# Reading a minibinder's interface, side chain by side chain

Our target is a LysR substrate-binding domain-containing protein from Bacteroidales.

Target sequence: MFTGFQLIIYDSLDFILVWITQFIRLYLDAYPDVDLSIEEMKAAAMTDALRKGIADIGIATAGHATAGVYEIPLYTERFMVYLSENCRRRLPMFNPGDLEHENMWIMKESQCLRQSAFSFCKERAKGHSIYEAGNIETLIRIVDENGGYTIIPEMHLPLLTQQQSLNVRDIDGDRLSMRRVSLYIKEEYIRGKMLNSIVDTLKKIIPRHMFEPNILKSDIKL

Starting binder: MKIEDVKNLKDLKKYIRMQILEFYAMKEKILENGKLKSLIEEFERKAEKALEEVKEYVKNKDREYQIEYEYFEKRLKLVAKGLN

This is the structural model for those sequences.
């Protein structure tokens, strides 16, 4: 029987807000007696909360495993380029190298500024403009108004307007253009049934192609 | 690039990217022409054909290839969103 748990939202791009509202609805339909609490925090605060038993399950980008906290790889999500309309029209046959002379807008806390596998972002971030707020919708509007481009996660695509959708360009789907998202649990965590209830609900929301293979094949075993 | 020219996973990724780009161009034309029904029908026909060709290509391939097909399918649904 589940009594309640706290889910921690990770500190990367704002895509989790999209599936969080759908997750809450679907989860509570399936488990109406669970007292679900969701809090957004940075990865260091998340791992500390997990160790202290204040939170039960974390979801964040990969690479935050630390003493007392296990990481379980969950899914991989591609990044897309979002171009201003003027930039899009100048680059009808889009190649990532064509962006060398275009102004890149990034958020202060983005993976482009972190030590991630994003060599594409790290090399280009040297000539970039920083938007310090954590709102990807505003970042997209900045690009629309000021030119240049940004990077957005794949799951943000459904939130774009019809006209904005024309400005999206795919990057080749290698690991240098992707983010990995993991579950985080306290070492000696024993509520496998609760953990798998979360994963089962996410499987109804997150596109199947994004999941790690072992997540699709079977329940997580602790 | 034609599906017959795809020899490996790298080629498949490039092929899919170029196909998606072409469908974006078709969407732009549709929106510029007031969502003319004949243009939407052509989009749908070509999308169905493109998906079937890639599905057949990856039918007996490794999971990495299957992932690319599923990605392509999802992406085309997003490109088509709002064309009705």
């Amino acid at each position: 029987m589940f009594t309640g748990f706290q889910l921690i939202i990770y500190d990367s791009l704002d895509f989790i807000l999209v599936w969080i509202t759908q997750f809450i609805r679907l989860y509570l339909d399936a488990y109406p007696d669970v007292d679900l609490s969701i809090e957004e925090m940075k990865a260091a605060a998340m791992t500390d909360a997990l160790r202290k038993g204040i939170a039960d399950i974390g979801i964040a980008t990969a690479g935050h495993a630390t003493a007392g906290v296990y990481e379980i790889p969950l899914y991989t999500e591609r990044f897309m380029v979002y171009l201003s309309e003027n930039c899009r029209r100048r680059l009808p046959m889009f190649n990532p190298g064509d962006l060398e002379h275009e102004n890149m807008w990034i958020m202060k806390e983005s993976q482009c500024l972190r030590q991630s596998a994003f060599s594409f972002c790290k090399e280009r971030a040297k000539g970039h403009s920083i938007y310090e707020a954590g709102n990807i919708e505003t970042l997209i509007r900045i690009v629309d108004e000021n030119g240049g481009y940004t990077i957005i996660p794949e799951m943000h695509l459904p939130l774009l307007t019809q006209q904005q959708s024309l400005n999206v360009r795919d990057i080749d789907g290698d690991r240098l253009s992707m983010r990995r998202v993991s579950l985080y649990i306290k070492e000696e965590y024993i509520r496998g049934k609760m953990l798998n209830s979360i994963v089962d609900t996410l499987k109804k929301i997150i596109p199947r192609h994004m999941f790690e293979p072992n997540i699709l094949k079977s329940d997580i075993k602790l | 690039m034609k599906i017959e020219d795809v020899k490996n996973l790298k080629d498949l990724k490039k092929y899919i990217r170029m196909q998606i780009l072409e469908f974006y161009a078709m969407k732009e034309k549709i929106l510029e022409n007031g969502k003319l029904k004949s243009l939407i029908e052509e989009f749908e026909r070509k999308a169905e054909k493109a998906l079937e060709e890639v599905k057949e290509y990856v039918k007996n391939k490794d999971r990495e290839y299957q992932i690319e097909y599923e990605y392509f399918e999802k992406r085309l649904k997003l490109v088509a969103k709002g064309l009705n």

Every structure and outcome here comes from a computational prediction, with nothing measured in the lab.

## Helix 1 and the surface around target L166

We begin with two binder edits together, E28W and E32Q. E28 forms salt bridges with the target's R88 and R89 and rests against its L166, while E32 has no lasting partner. The variant is predicted to bind far worse than the starting design, which remains our reference, the best design so far. No reliable bound structure emerges. Losing the salt bridges is a plausible cause, though we cannot separate the edits.

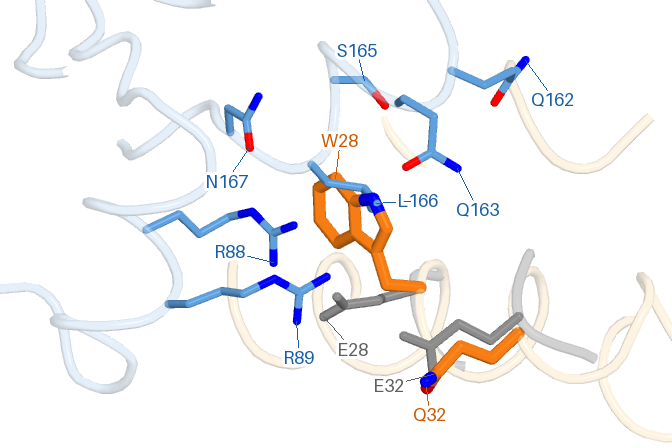
E28W and E32Q laid onto the reference pose near target R88, R89 and L166, with old side chains gray, new ones orange and target residues blue. Each close-up shows one of several predicted models, with close polar atoms joined by dashes; the text goes by what most predictions agree on, which may be fewer bonds.

One turn along the helix, L31Y replaces a leucine that lies against target Q162 and L166. Predicted affinity is lower. The tyrosine keeps both neighbors and adds a hydrogen bond to Q162, but binder E28 loses touch with target L166. Perhaps the larger ring crowds this patch.

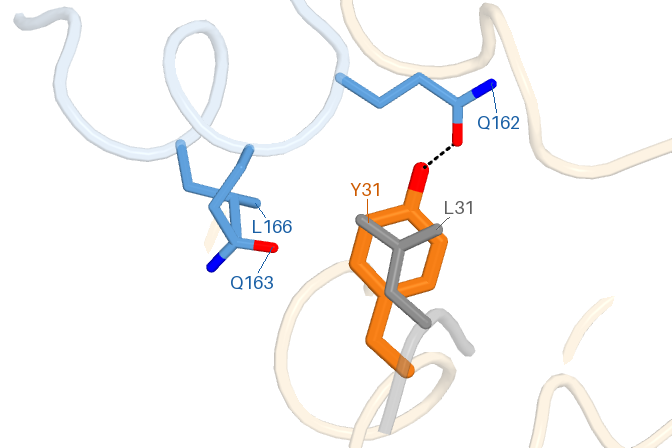
L31Y beside target Q162, Q163 and L166.

Now take the same leucine, with the same neighbors, and make L31K. This edit is predicted to be very harmful, and the binder's placement becomes uncertain. A charged side chain is probably a poor partner for the target's nonpolar L166.

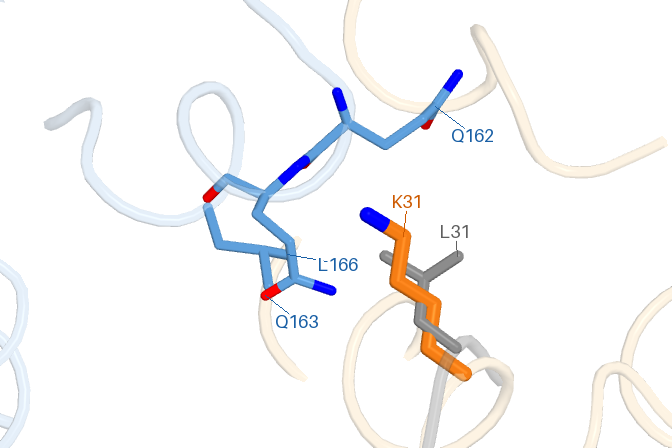
L31K overlaid on the reference pose, with target Q162, Q163 and L166.

## Along helices 3 and 1

V79L enlarges a side chain on binder helix 3 that makes no consistent contact with the target. The variant is predicted to bind better and becomes the reference. L79 has no steady partner either. Elsewhere, binder Y24 gains a hydrogen bond to the backbone of target V168 and leaves target S165, while binder K81 loses its bond to the backbone of target P158. The effect may be indirect; these contacts do not clearly explain it.

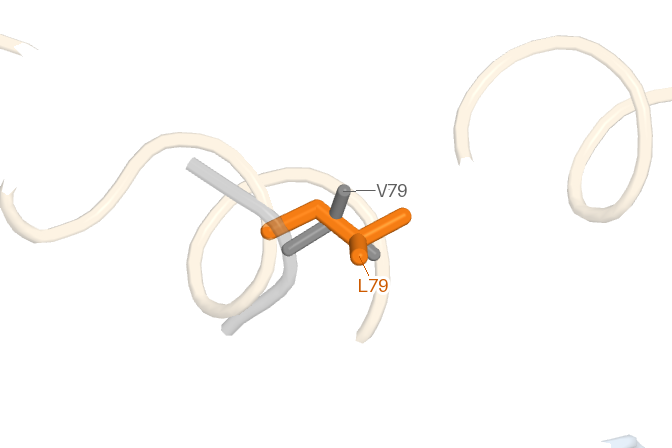
V79L, with no target residue near enough to be drawn.

On helix 1, L21Q puts a polar side chain where leucine touches target M93 and R169. Predicted affinity is about the same, so we keep leucine. The glutamine instead meets target F94 and hydrogen bonds to its backbone, apparently an even trade.

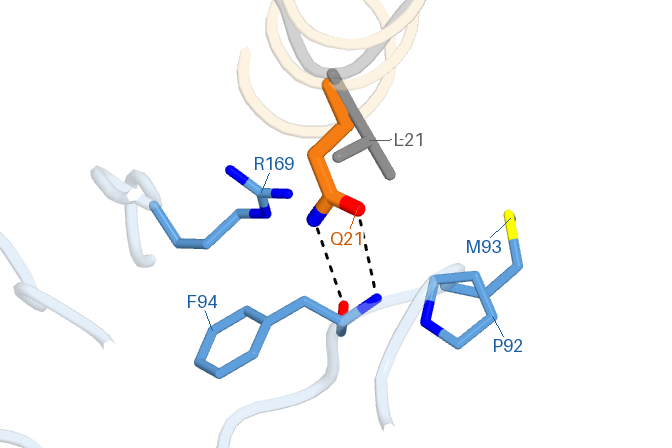
L21Q among target P92, M93, F94 and R169.

## Helix 3 and target D170

Consider R75L. The binder's arginine forms a salt bridge with target D170 and lies along target M80 and L157. With leucine there, the design is predicted to bind far worse. We have no trustworthy pose to inspect, but leucine has neither the reach nor the charge to pair with aspartate, which likely matters.

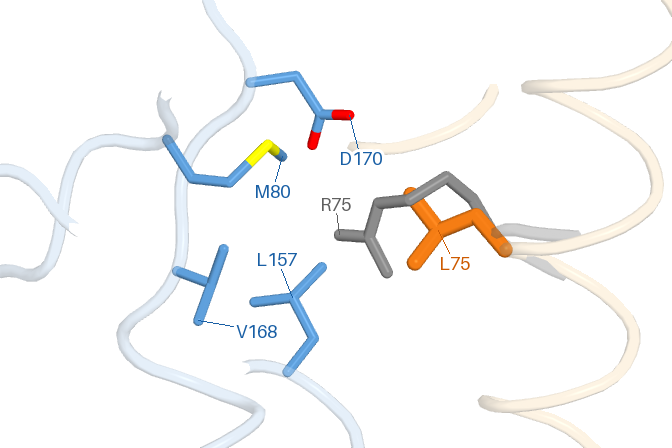
R75L placed on the reference pose, with target M80, L157 and D170.

A turn away, Y71Q replaces a tyrosine that hydrogen bonds to target D170 and presses against target R78 and E154. Predicted affinity is far lower, and the bound arrangement is unresolved. Glutamine can make hydrogen bonds too, so the result suggests that a polar group needs the ring's reach or surface here.

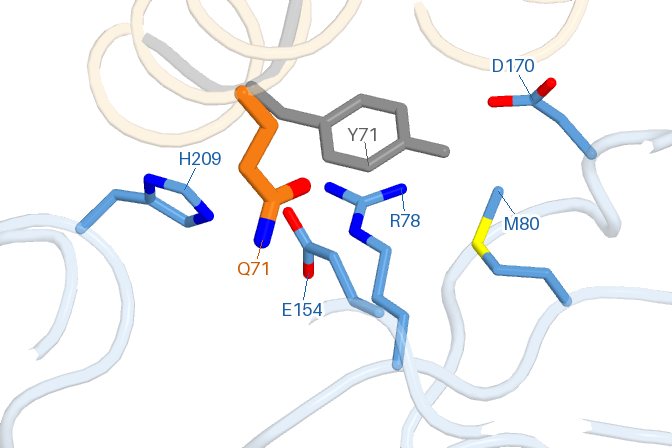
Y71Q superimposed on the reference pose near target R78, E154 and D170.

Next, Y71Q comes paired with E70Y, which removes a glutamate that forms a salt bridge with target R208 and touches target H209. This pair is also predicted to bind far worse than the reference, again without a dependable pose. A tyrosine next door does not rescue the design. Since Y71Q alone is so costly, we learn little about position 70.

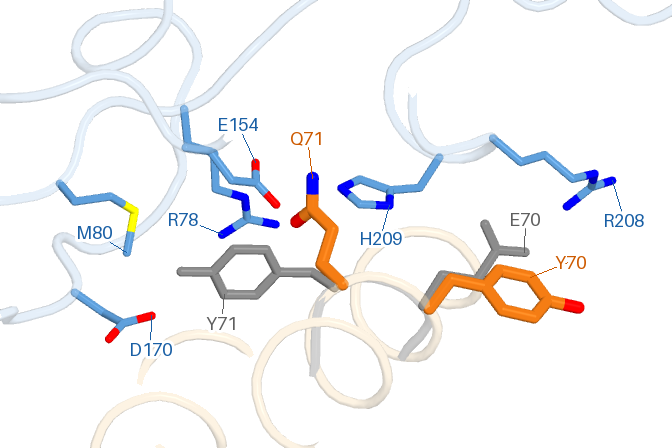
E70Y and Y71Q laid onto the reference pose, with target R78, D170, R208 and H209.

## The patches around target L166 and H209

Back on helix 1, we combine K27T and E28W. Binder K27 hydrogen bonds to target Q162 and S165, E28 pairs with target R88 and R89, and both touch target L166. The combination is predicted to be very harmful, and its contacts cannot be read reliably. Both variants containing E28W fare badly, which casts suspicion on it, although neither tests it alone.

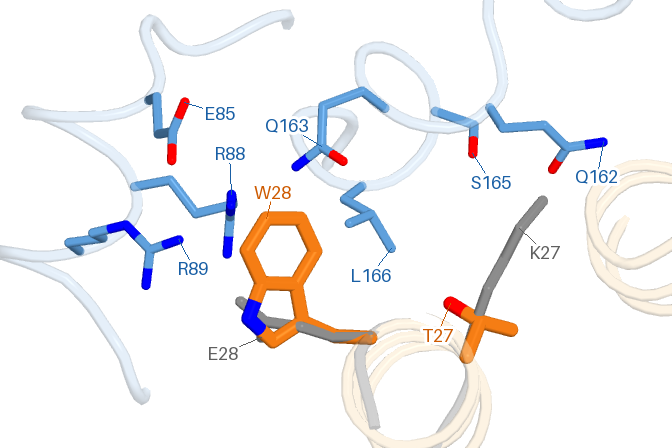
K27T and E28W overlaid on the reference pose near target R88, R89, Q162, S165 and L166.

L31Q with I67Q changes both helices, making polar the leucine beside target Q162 and L166 and the isoleucine against target H209. Predicted affinity is far lower. The binder has no well-defined position on the target. Lost nonpolar contact would fit the other results at position 31, but I67Q may contribute too.

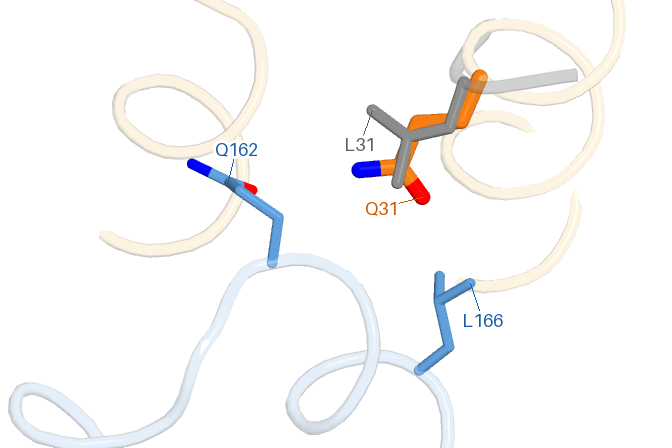
L31Q placed on the reference pose beside target Q162 and L166.

What about Y71L? Recall that this tyrosine bonds to target D170 and contacts target R78 and E154. The variant is predicted to bind far worse. Leucine touches only target H209, and the changes spread: binder R17 and I20 lose target D170, binder R63 loses its bond to the backbone of target F211, and binder K13 approaches the like-charged target R78. With neither leucine nor glutamine standing in, this site seems to need ring and hydroxyl together.

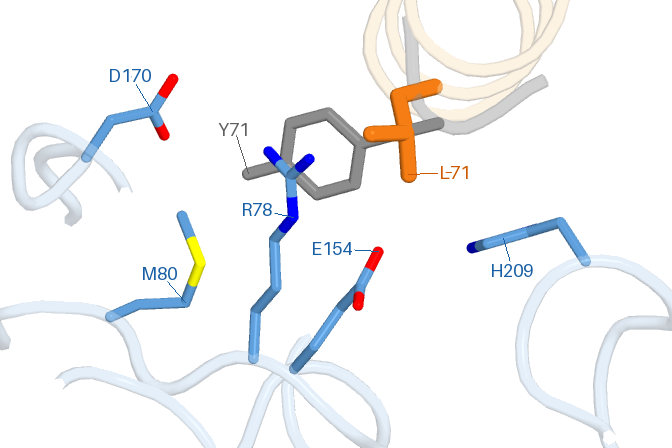
Y71L with target R78, M80, E154, D170 and H209.

Now we pair Y24I with R63S. Binder Y24 touches target V168 and hydrogen bonds to its backbone; R63 bonds to the backbone of target F211 and lies against target P213. Predicted affinity is higher, and both edits join the reference. I24 settles against target L166, S63 has no regular partner, and binder I20 eases away from target D170. The nonpolar contact with L166 may outweigh the lost hydrogen bonds, but neither edit can take the credit alone.

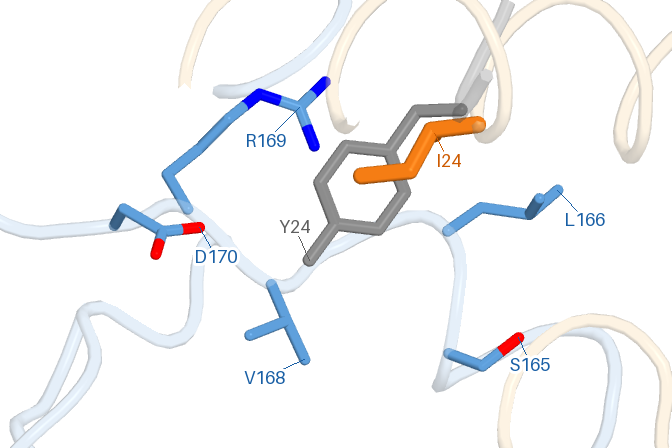
Y24I near target S165, L166, V168, R169 and D170.

On helix 3, we make E70D and K74W. Both old side chains touch target H209, and in this reference E70 also hydrogen bonds to its backbone. The pair is predicted to be helpful, so we carry it forward. D70 contacts target R208 and H209, forming a salt bridge with the arginine. W74 spreads across target E154, L157, P158, P207 and H209, while binder Y71 gives up E154. A broad ring plausibly suits this surface of prolines and leucine, though the salt bridge could also help.

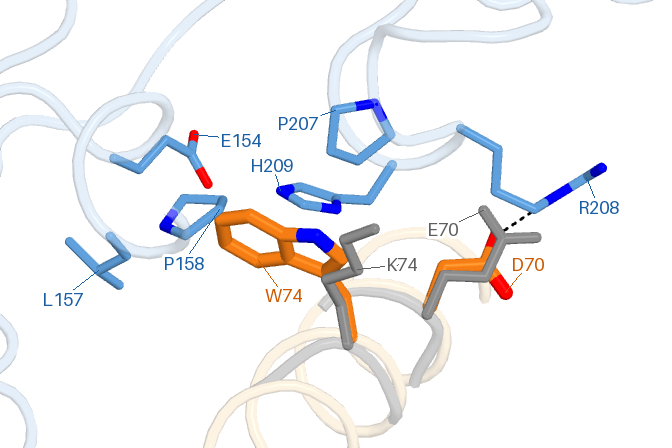
E70D and K74W with target E154, L157, P158, P207, R208 and H209.

## The target's acidic loop and proline patch

R17K and I20K place lysines opposite target D170, which binder R17 contacts and I20 only grazes. The variant is predicted to bind about as well, and the reference stands. K17 forms a salt bridge with target D172, K20 forms one with D170, and binder M18 meets target M93. Why no gain? Possibly the cost of taking charged groups out of water offsets their attraction.

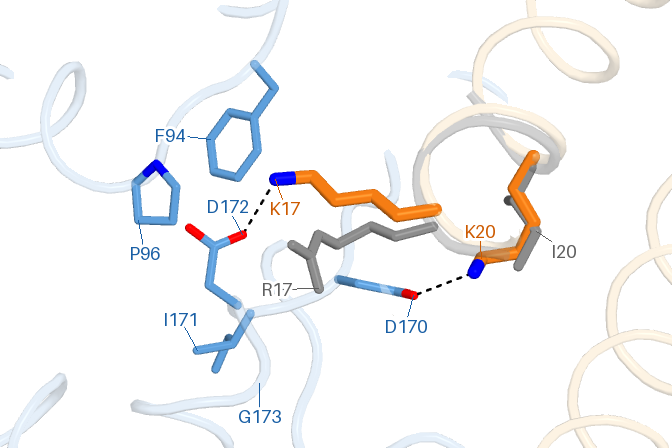
R17K and I20K facing target D170, I171, D172 and G173.

D70E with W74Y revisits the aspartate paired with target R208 and the tryptophan covering the proline patch. Predicted affinity is essentially unchanged, and neither edit is kept. E70 touches only target H209; Y74 contacts target E154, P207 and H209; binder Y71 regains E154. Notice that this variant differs from the previous reference only by tyrosine in place of K74, yet keeps pace with the current one. That suggests an aromatic ring at 74 is the useful feature.

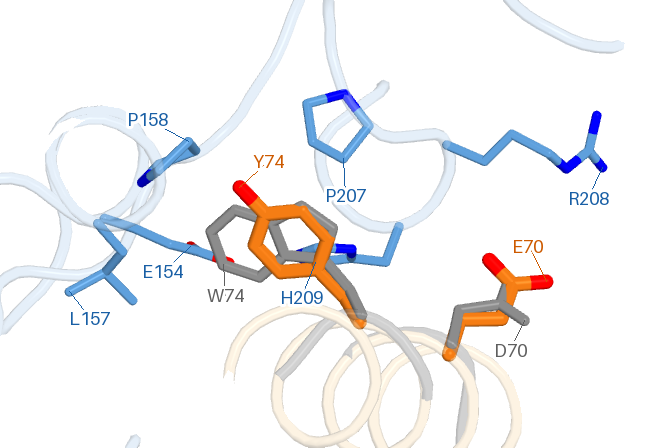
D70E and W74Y beside target E154, L157, P158, P207, R208 and H209.

With R17E and D70G, we reverse a charge next to target D170 and remove the side chain that meets target R208 and H209. The pair is predicted to be harmless, with no gain to carry forward. E17 still contacts D170, and G70 merely brushes H209. Binder Y71 picks up target E154, and binder W74 reaches target M210. Neither original charge appears essential, although these added contacts may compensate.

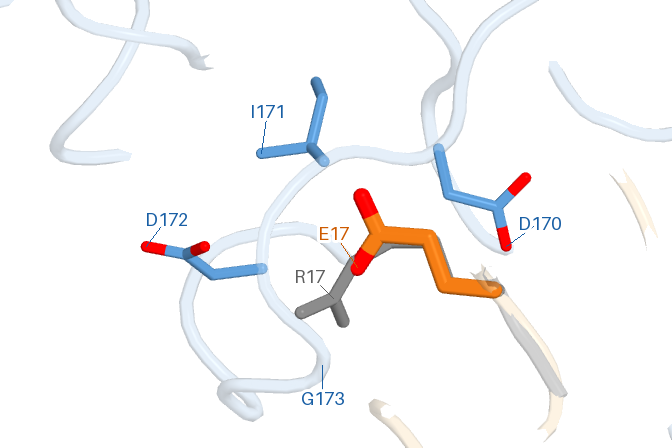
R17E next to target D170, I171, D172 and G173.

## From target D170 to Q162

R17H comes with L83Y. The arginine sits against target D170, while the leucine, in the binder's terminal loop, only skims target Q162. Predicted affinity holds level, and the reference stays. H17 keeps the D170 contact, and Y83 finds no stable partner. Position 17 again looks tolerant, at least in these combinations.

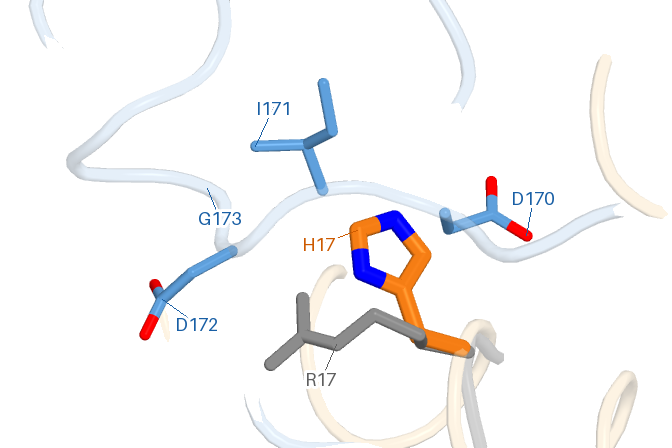
R17H alongside target D170, I171, D172 and G173.

K27Y replaces the lysine that hydrogen bonds to target Q162 and S165 and leans on target L166. The edit is predicted to be neutral, so lysine remains. Tyrosine loses those bonds but lies against Q162 and L166, and a backbone hydrogen bond to Q162 passes from binder K81 to G82. Ring contact may make up for the lost polar interactions.

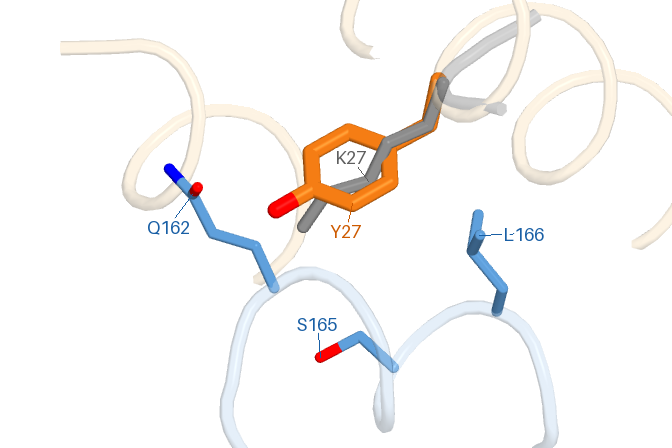
K27Y with target Q162, S165 and L166.

## The whole interface

The best design overall carries Y24I, R63S, E70D, K74W and V79L, and it is predicted to bind far better than the start, with a confidently modelled interface.

Final binder: MKIEDVKNLKDLKKYIRMQILEFIAMKEKILENGKLKSLIEEFERKAEKALEEVKEYVKNKDSEYQIEYDYFEWRLKLLAKGLN

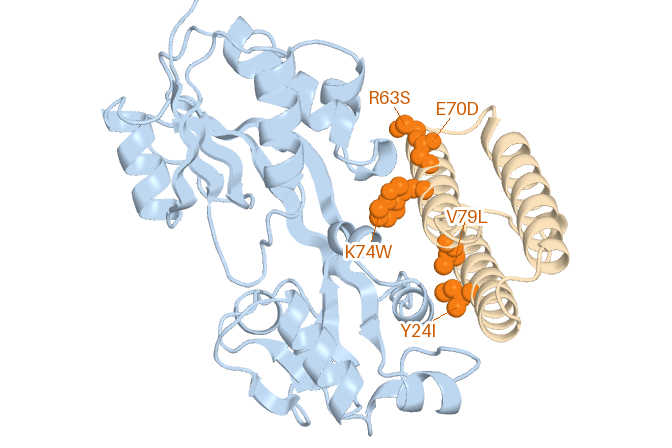
The final complex, with the target pale blue, the binder pale orange and side chains that differ from the start as orange spheres.

So what does this target want? On binder helix 3, the predictions favor tyrosine at 71 and arginine at 75, both engaging target D170 while covering nearby surface. They favor an aromatic residue at 74, tryptophan or tyrosine, against target P207 and H209, and leucine over valine at 79, just outside the contact surface.

On helix 1, they favor compact nonpolar side chains around target L166: leucine at 31 and, tested only alongside S63, isoleucine at 24. Glutamate at 28, facing target R88 and R89, also looks worth keeping, on the evidence of paired edits.

Binder positions 17, 20, 21, 27, 70 and 83 leave some room for change, and extra salt bridges to the target's acidic loop bring no predicted gain. What the predictions tell us to avoid is a charged or bulky residue at 31, probably tryptophan at 28, and giving up the side chains at 71 and 75 that reach target D170.